Antibody Fv design against plastocyanin

The target was plastocyanin from Actinomycetes: MSTLRLSVSLTLAAALLTGCGGGDDAGTDPAGGSDSDVVITIVDFDYDIAGPVEPGSEVTVVNQDEVGHTVTSDEEGLFDVTVAPGQEVSFTAPDEAGEYPFFCIPHPDMVATLVVE

The starting Fv, numbered sequentially along each chain, was: VH: EVQLVESGGGLVQPGGSLRLSCVASGLTSDYYFMSWVRQAPGKGLEWVSAIFGDDDFTYYSDSVKGRFTISRDSSMNTLYLQMDSLRVEDTAVYFCARKIDYSYSGSASHSTAFAYWGQGTLVTVSS VL: QSVVTQPPSVSAAPGQKVTISCSGGSFGKRLKFVSWYQQLPGTAPKLLIYDNSKRPSGIPDRFSGSKSGTSATLDITGLQTGDEADYYCGTRDSSTGGRVFGGGTKLTVL

Structure prediction before any mutation:
Amino acid sequence: MSTLRLSVSLTLAAALLTGCGGGDDAGTDPAGGSDSDVVITIVDFDYDIAGPVEPGSEVTVVNQDEVGHTVTSDEEGLFDVTVAPGQEVSFTAPDEAGEYPFFCIPHPDMVATLVVE
Amino acid sequence: EVQLVESGGGLVQPGGSLRLSCVASGLTSDYYFMSWVRQAPGKGLEWVSAIFGDDDFTYYSDSVKGRFTISRDSSMNTLYLQMDSLRVEDTAVYFCARKIDYSYSGSASHSTAFAYWGQGTLVTVSS
Amino acid sequence: QSVVTQPPSVSAAPGQKVTISCSGGSFGKRLKFVSWYQQLPGTAPKLLIYDNSKRPSGIPDRFSGSKSGTSATLDITGLQTGDEADYYCGTRDSSTGGRVFGGGTKLTVL
């Protein structure tokens, strides 16, 4: 049984306080999960990378598979994030321009390259 | 030094259940991949199941999916394999194994190798 | 039925060299990070080679691994009677997310 990390998001309360009518559809999504923000999509045991990123920028990863994956730099210590099934996470891109190979620890033949420019 | 010790094997009838334990010492918990690997008498090694990371991501071979459940305690010092609906073909020595990590080789980032193994516990499924 | 094949047995005299092969067949591309294990009679497997060709500390350099295309090999030189064992290759099947071992090779030192 996959362990589902229960994210106890208590952000619900704000919706009731918007009774000031303002279709204040302040249902702003602070978690950010829109497709336009995603840099790395994991699907079918493969990485799909939207494009290069700027040094030090936030890199958002979405896992569309039903098993856990990682985005782990070949060079130790640059980046290493785990992404639960159906979830998303973010990490900070390296500070220097370059090409940064990465892979999935459970599935080490899943490989890709993050381009920082 | 890493040590892995399995227990919980025994004789069970088809359709029965057993729970295996693997007590680990000398491990770091981060980024490691623990597995059960079995070996039927006179046969080769067969990977059974694995658990990875602090979120306990689990992976199963098709031969055991739906019947076996891998888990571990919150300290990650003990690995379990709950085996249900046992069949005669599940008869094997069950080994606990741990994937190589950075502290082992300095280059664990791409490794699929199992660097640490217990001595195994025998499961016999027979009527 | 392993999708990774090894010869069932090999033999050679003390001091000689043997080569044990590990072949992926139609899964040849997926033999990317091959490991090799020695299993002495009645014991647990022991890692000899990881990441195709790297040797753990304490493994003599007379054990060496290599990979080419759809196959991998373990070479053992300077054979000793203590090398009699079963040898397994291991890799990952990326199409299923699972792990796979070869069927094993029994080495006899004559």

All structures were modelled, and every effect on binding was judged from a computed assessment of the interface rather than measured.

The first candidate, heavy-chain p.Tyr31Trp/p.Tyr59Trp, ranked about level with the starting design, which remained the template. Position 31 in CDR-H1 traded target Asp80 for the hydrophobic Phe103 and Ile105. Position 59 in CDR-H2 kept target Pro106 and His107 but lost Val67 and a hydrogen bond to the Gly68 backbone. The larger rings were tolerated together, though gains and losses may have cancelled.

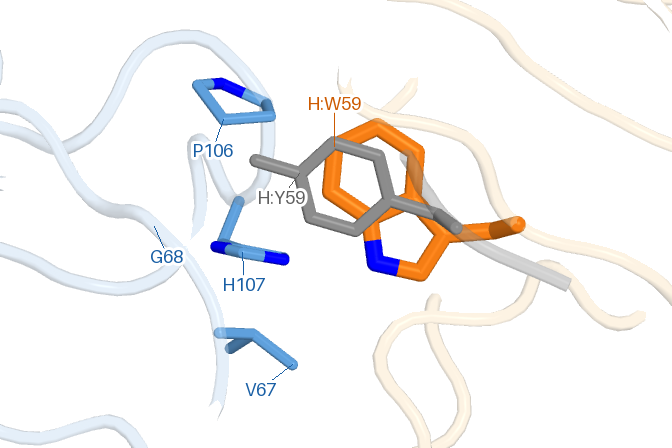
Heavy-chain p.Tyr59Trp is shown with target Val67, Gly68, Pro106 and His107, with the old side chain gray, the new one orange and target residues blue. In every panel, a dashed line is a polar contact in that particular model; a bond that most other predictions lack is treated as absent in the text.

Light-chain p.Gly97His came out ahead in the prediction and became the template. Glycine at this CDR-L3 position had only grazed target Phe45 and His107, whereas histidine rested against Phe45. Placing a ring beside an aromatic target residue, where there had been no side chain, probably explained the gain.

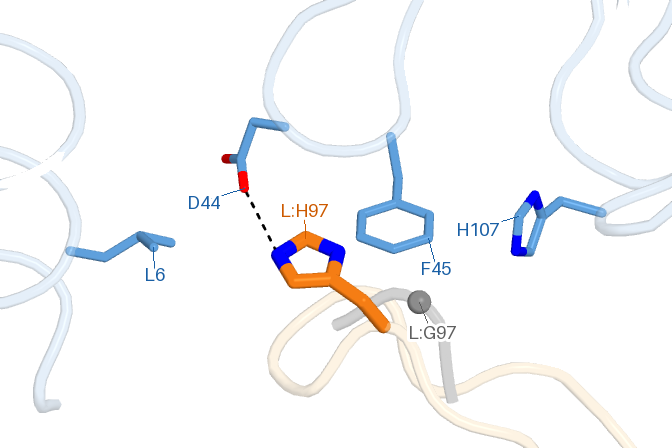
Light-chain p.Gly97His is shown with target Asp44, Phe45 and His107.

Heavy-chain p.Tyr59Arg was far less likely to bind, by the model, and was dropped. Tyrosine had covered target Val67, Pro106 and His107 while hydrogen bonding to the Gly68 backbone; with arginine, the complex could not be placed reliably. Since tryptophan had been tolerated without that bond, this site seemed to prefer a broad ring to a flexible, charged chain.

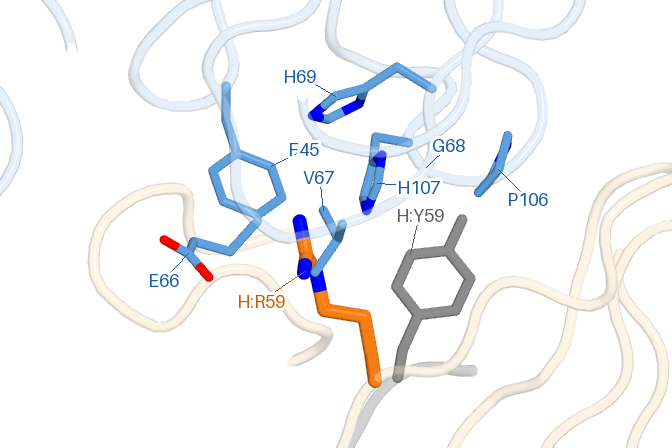
Heavy-chain p.Tyr59Arg is overlaid on the template's pose near target Val67, Gly68, Pro106 and His107.

Combining heavy-chain p.Ser111Phe with light-chain p.Arg92Ile gave a much better predicted binder and a new template. In CDR-H3, a serine that had brushed target Pro108 became a ring lying against Phe103 and Ile105. In CDR-L3, position 92 gave up target Phe45 and a salt bridge to Asp109, settling against Pro108 and Asp109 instead. The pose shifted, and heavy-chain Tyr31 gained a hydrogen bond to target Asp80. Burying nonpolar surface plausibly outweighed the lost charge pair, although neither mutation could be credited alone.

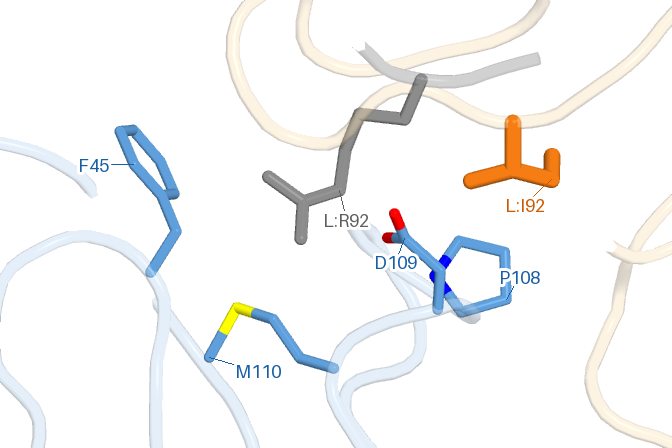
Light-chain p.Arg92Ile is shown with target Phe45, Pro108 and Asp109.

Heavy-chain p.Tyr102Ser/p.Thr112Val with light-chain p.Ser95Ile ranked far higher and was carried forward. In CDR-H3, position 102 lost a faint contact with target Glu76, while valine kept threonine's place against Pro108, offering a methyl in place of a hydroxyl. Light-chain position 95 had no stable target contact before or after. Nearby, light-chain His97 gained a hydrogen bond to target Asp109, and light-chain Arg99 gained one to the Pro106 backbone. The benefit may therefore have been partly indirect, through the seating of CDR-L3.

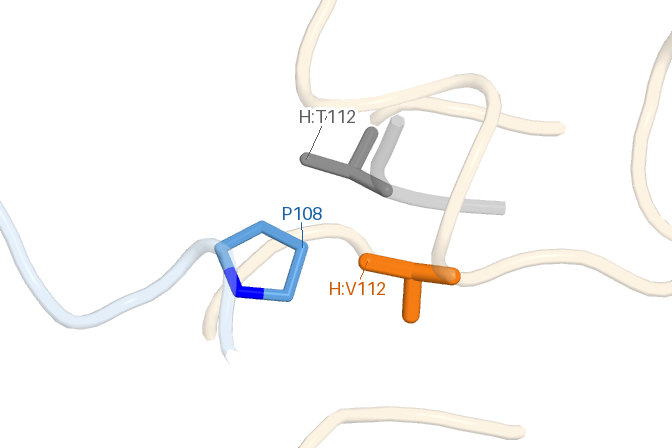
Heavy-chain p.Thr112Val is shown with target Pro108.

The double reversion, light-chain p.Ile92Arg/p.His97Gly, fell far behind the template in the prediction. Arginine recovered its salt bridge to target Asp109 and reached Phe45 and His107, but left Pro108. Glycine lost histidine's close fit against target Phe45, His107 and Asp109, along with the hydrogen bond. The pose moved, and heavy-chain Phe111 lost target Phe103. The salt bridge evidently did not compensate.

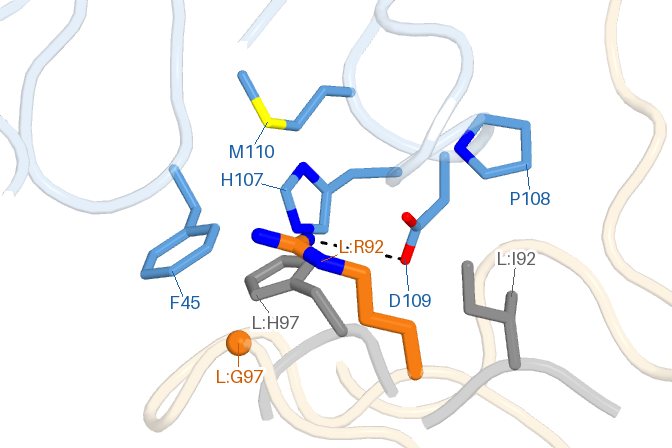
Light-chain p.Ile92Arg/p.His97Gly is shown with target Phe45, His107, Pro108 and Asp109.

The calculation disfavored heavy-chain p.Tyr31Gly/p.Tyr104Thr/p.Val112Gln, so the template stood. Gly31 lost the hydrogen bond to target Asp80 and the contact with Ile105, and Thr104 in CDR-H3 no longer reached Glu76. Gln112 still met target Pro108, though with a more polar side chain, and light-chain Arg99 lost its backbone hydrogen bond. Any of these changes could have contributed.

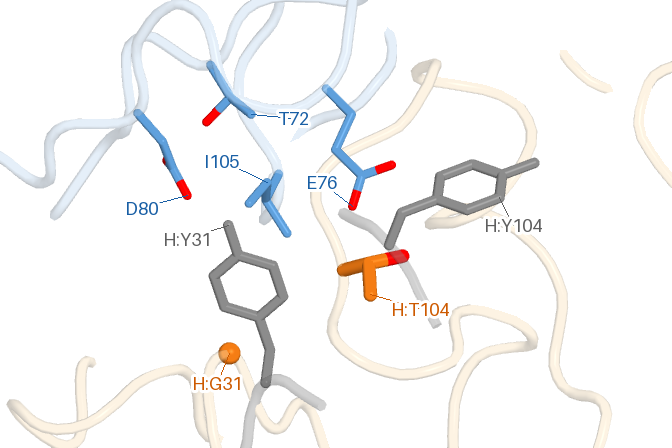
Heavy-chain p.Tyr31Gly/p.Tyr104Thr is shown with target Glu76, Asp80 and Ile105.

Light-chain p.Phe33Tyr/p.His97Gly was a poorer predicted binder and was set aside. Either ring at position 33 in CDR-L1 lay against target Pro108. Gly97, however, only skimmed target Pro106 and His107, forfeiting Phe45 and the hydrogen bond to Asp109. Given the earlier gain from histidine alone, its removal was the likelier cause.

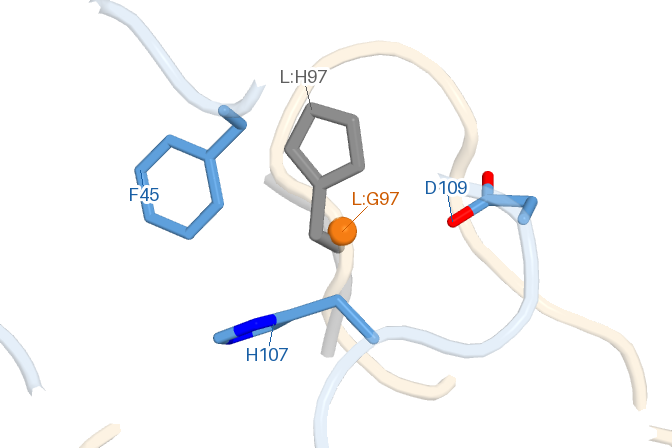
Light-chain p.His97Gly is shown with target Phe45, His107 and Asp109.

On its own, light-chain p.Ile92Thr ranked far lower than the template. Threonine stayed beside target Asp109 but lost Pro108, and light-chain His97 also fitted less closely against Asp109. Both side chains branch at the beta carbon, so isoleucine's extra reach and nonpolar character appeared to matter. Arginine here had also missed Pro108.

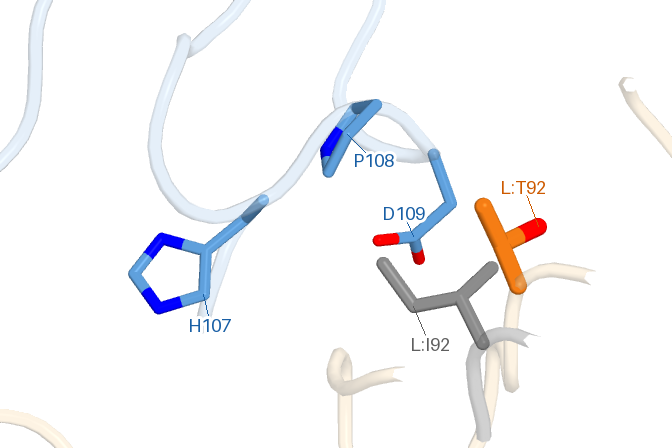
Light-chain p.Ile92Thr is shown with target His107, Pro108 and Asp109.

Heavy-chain p.Tyr59Arg with light-chain p.Ser94Ala/p.Thr96Arg was strongly disfavored by the calculation and was discarded. No dependable pose emerged, so the new contacts were unknown. Light-chain Ser94 and Thr96 had only brushed target Asp109 and Phe45, respectively, whereas heavy-chain Tyr59 had been closely engaged with the target. Its replacement had already been costly alone, so little could be learned about the CDR-L3 mutations.

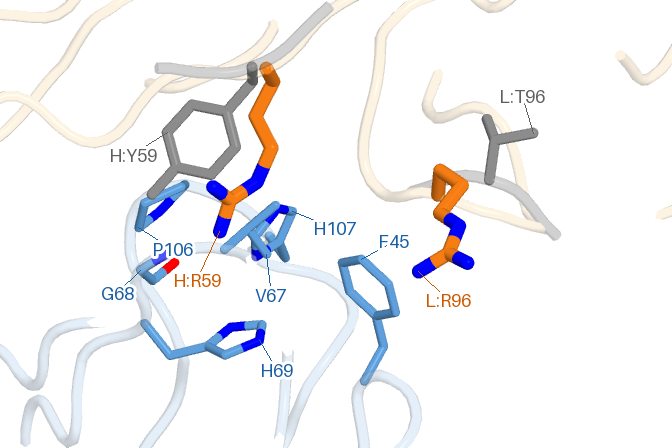
Heavy-chain p.Tyr59Arg and light-chain p.Thr96Arg are overlaid on the template's pose near target Phe45, Val67, Gly68 and His107.

Pairing heavy-chain p.Phe52Lys with light-chain p.Ile92His made binding far less likely, by the model, and left the template in place. Phe52 in CDR-H2 had sat against target Thr70, Ile105 and Pro106, and Ile92 against Pro108 and Asp109. The candidate had no convincing pose. Charged or polar groups probably suited these largely nonpolar contacts badly, but the two effects could not be separated.

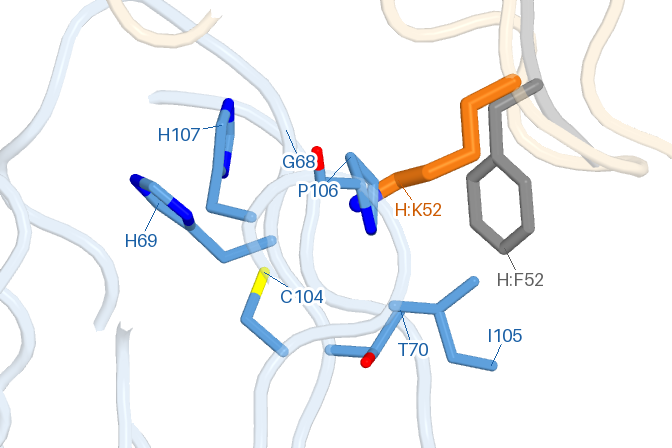
Heavy-chain p.Phe52Lys is overlaid on the template's pose near target Thr70, Ile105 and Pro106.

Heavy-chain p.Phe52Tyr/p.Asp55Ser came out behind in the prediction and was not kept. Tyrosine preserved the ring's contacts with target Thr70, Ile105 and Pro106, while serine, also in CDR-H2, lost aspartate's hydrogen bond to Thr82. That bond was the most visible loss, although the added hydroxyl at position 52 might also have carried a cost.

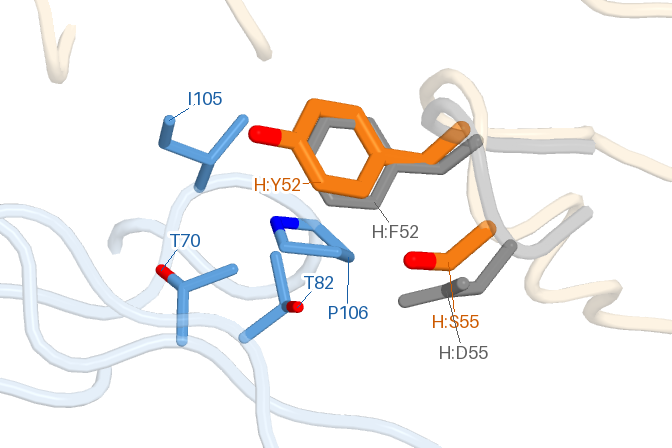
Heavy-chain p.Phe52Tyr/p.Asp55Ser is shown with target Thr70, Thr82, Ile105 and Pro106.

With heavy-chain p.Phe33Ile, the candidate ranked lower than the template. The CDR-H1 phenylalanine had rested on target Pro106, but isoleucine made only glancing contact with Ile105 and Pro106. The pose shifted, and heavy-chain Tyr31 lost both target Asp80 and Ile105. Hydrophobicity alone seemed insufficient, perhaps because a flat aromatic face fits a proline ring particularly well.

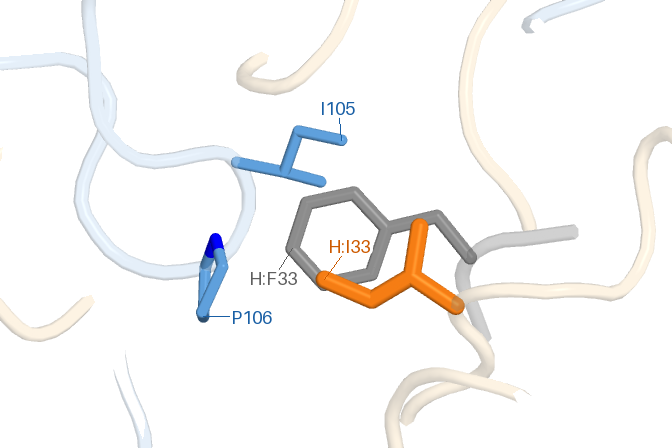
Heavy-chain p.Phe33Ile is shown with target Ile105 and Pro106.

Heavy-chain p.Phe57Leu made little difference to the prediction, and the template kept phenylalanine. Leucine retained the CDR-H2 contacts with target Gly68, Thr82 and Ala84, losing only Val83. A smaller aliphatic side chain was apparently enough to cover this patch.

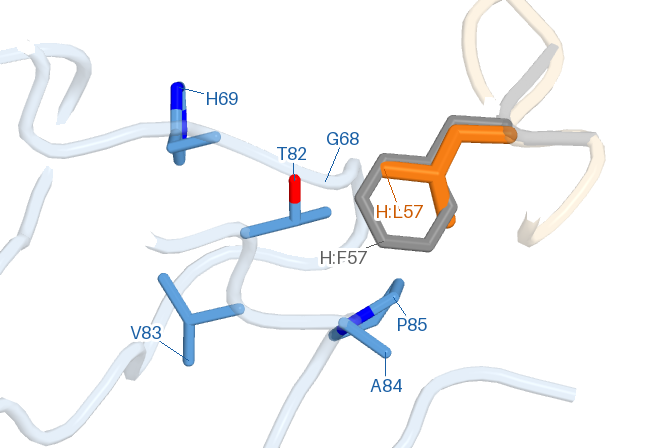
Heavy-chain p.Phe57Leu is shown with target Gly68, Thr82, Val83 and Ala84.

Heavy-chain p.Tyr31Phe with light-chain p.Phe33Tyr/p.His97Gly was a much poorer predicted binder and was dropped. The light-chain mutations behaved as before, with Tyr33 keeping target Pro108 and Gly97 losing Phe45 and Asp109. Heavy-chain Phe31, lacking a hydroxyl, lost the hydrogen bond to target Asp80 and also left Ile105. The steeper fall than with the light-chain pair alone suggested that the hydroxyl helped hold the ring in place in this pose.

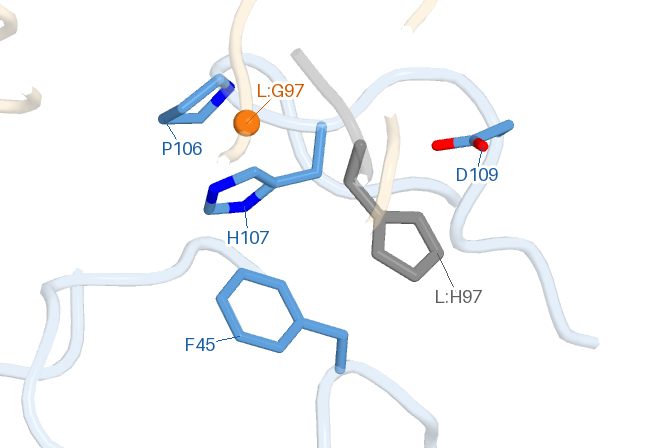
Light-chain p.His97Gly is shown with target Phe45, Pro106, His107 and Asp109.

Light-chain p.Ser94Gly/p.Arg99Lys was less likely to bind, by the model, and was not adopted. Glycine removed a marginal contact with target Asp109. Lysine kept the positive charge but lost arginine's hydrogen bond to the target Pro106 backbone. The reach and geometry of the guanidinium group may have mattered, though glycine could also have loosened CDR-L3.

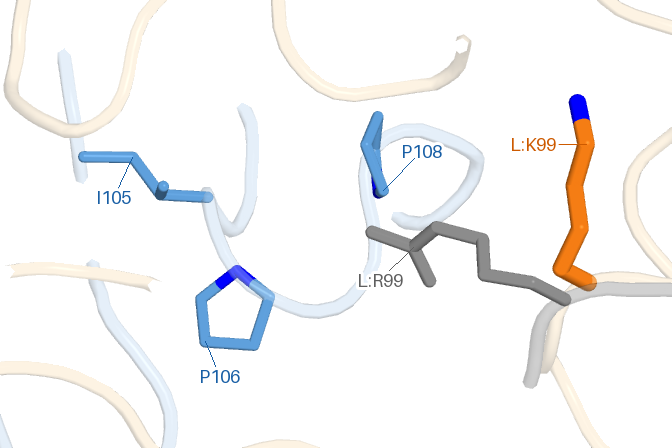
Light-chain p.Arg99Lys is shown with target Ile105, Pro106 and Pro108.

Heavy-chain p.Tyr31Arg/p.Phe33Ile/p.Ser105Pro ranked far lower than the template. Arg31 formed a salt bridge with target Asp80 but lost Ile105, and position 33 slipped from Pro106 to Ile105. Position 105 in CDR-H3 touched the target only lightly as either residue. The fall exceeded that of p.Phe33Ile alone, so the other mutations probably added to the cost despite the new charge pair.

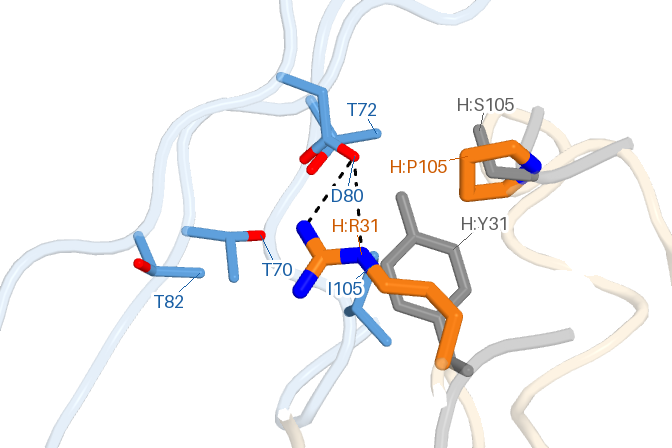
Heavy-chain p.Tyr31Arg/p.Ser105Pro is shown with target Thr72, Asp80 and Ile105.

The best design overall carried heavy-chain p.Tyr102Ser/p.Ser111Phe/p.Thr112Val and light-chain p.Arg92Ile/p.Ser95Ile/p.Gly97His. It ranked far higher than the start and had a confidently modelled interface. Its sequence was: VH: EVQLVESGGGLVQPGGSLRLSCVASGLTSDYYFMSWVRQAPGKGLEWVSAIFGDDDFTYYSDSVKGRFTISRDSSMNTLYLQMDSLRVEDTAVYFCARKIDSSYSGSASHFVAFAYWGQGTLVTVSS VL: QSVVTQPPSVSAAPGQKVTISCSGGSFGKRLKFVSWYQQLPGTAPKLLIYDNSKRPSGIPDRFSGSKSGTSATLDITGLQTGDEADYYCGTIDSITHGRVFGGGTKLTVL

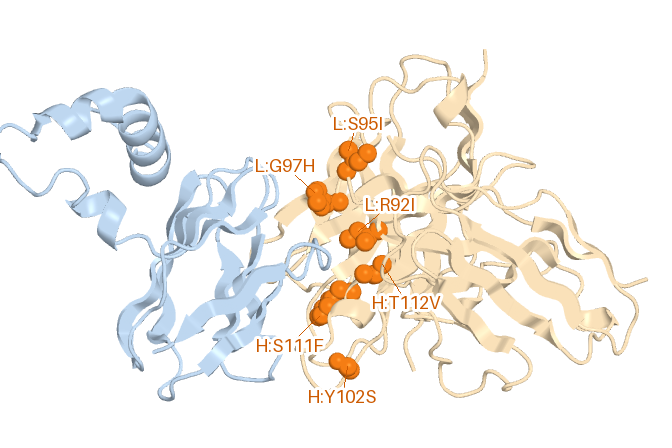
The final complex is shown with the target pale blue, the binder pale orange and side chains that differ from the start as orange spheres.

For this target, the predictions favored aromatic and nonpolar cover over the stretch from Phe103 to Asp109. Single mutations gave the firmest support to aromatic rings at heavy-chain 33 and 59 around target Pro106, isoleucine at light-chain 92 against Pro108, and histidine at light-chain 97 beside Phe45, His107 and Asp109. Heavy-chain Phe52, Phe111 and Val112 extended that cover, but were tested only in combinations, and light-chain Phe33 also lay against target Pro108. Heavy-chain 57 accepted either phenylalanine or leucine.

With less certainty, the predictions also favored keeping the hydrogen bonds from heavy-chain Tyr31 to target Asp80, heavy-chain Asp55 to target Thr82, and light-chain Arg99 to the target Pro106 backbone. They argued against arginine at heavy-chain 59, isoleucine at heavy-chain 33, glycine at light-chain 97 and polar residues at light-chain 92. Candidates that traded nonpolar contact for a salt bridge to target Asp80 or Asp109 ranked far lower, although both carried other mutations.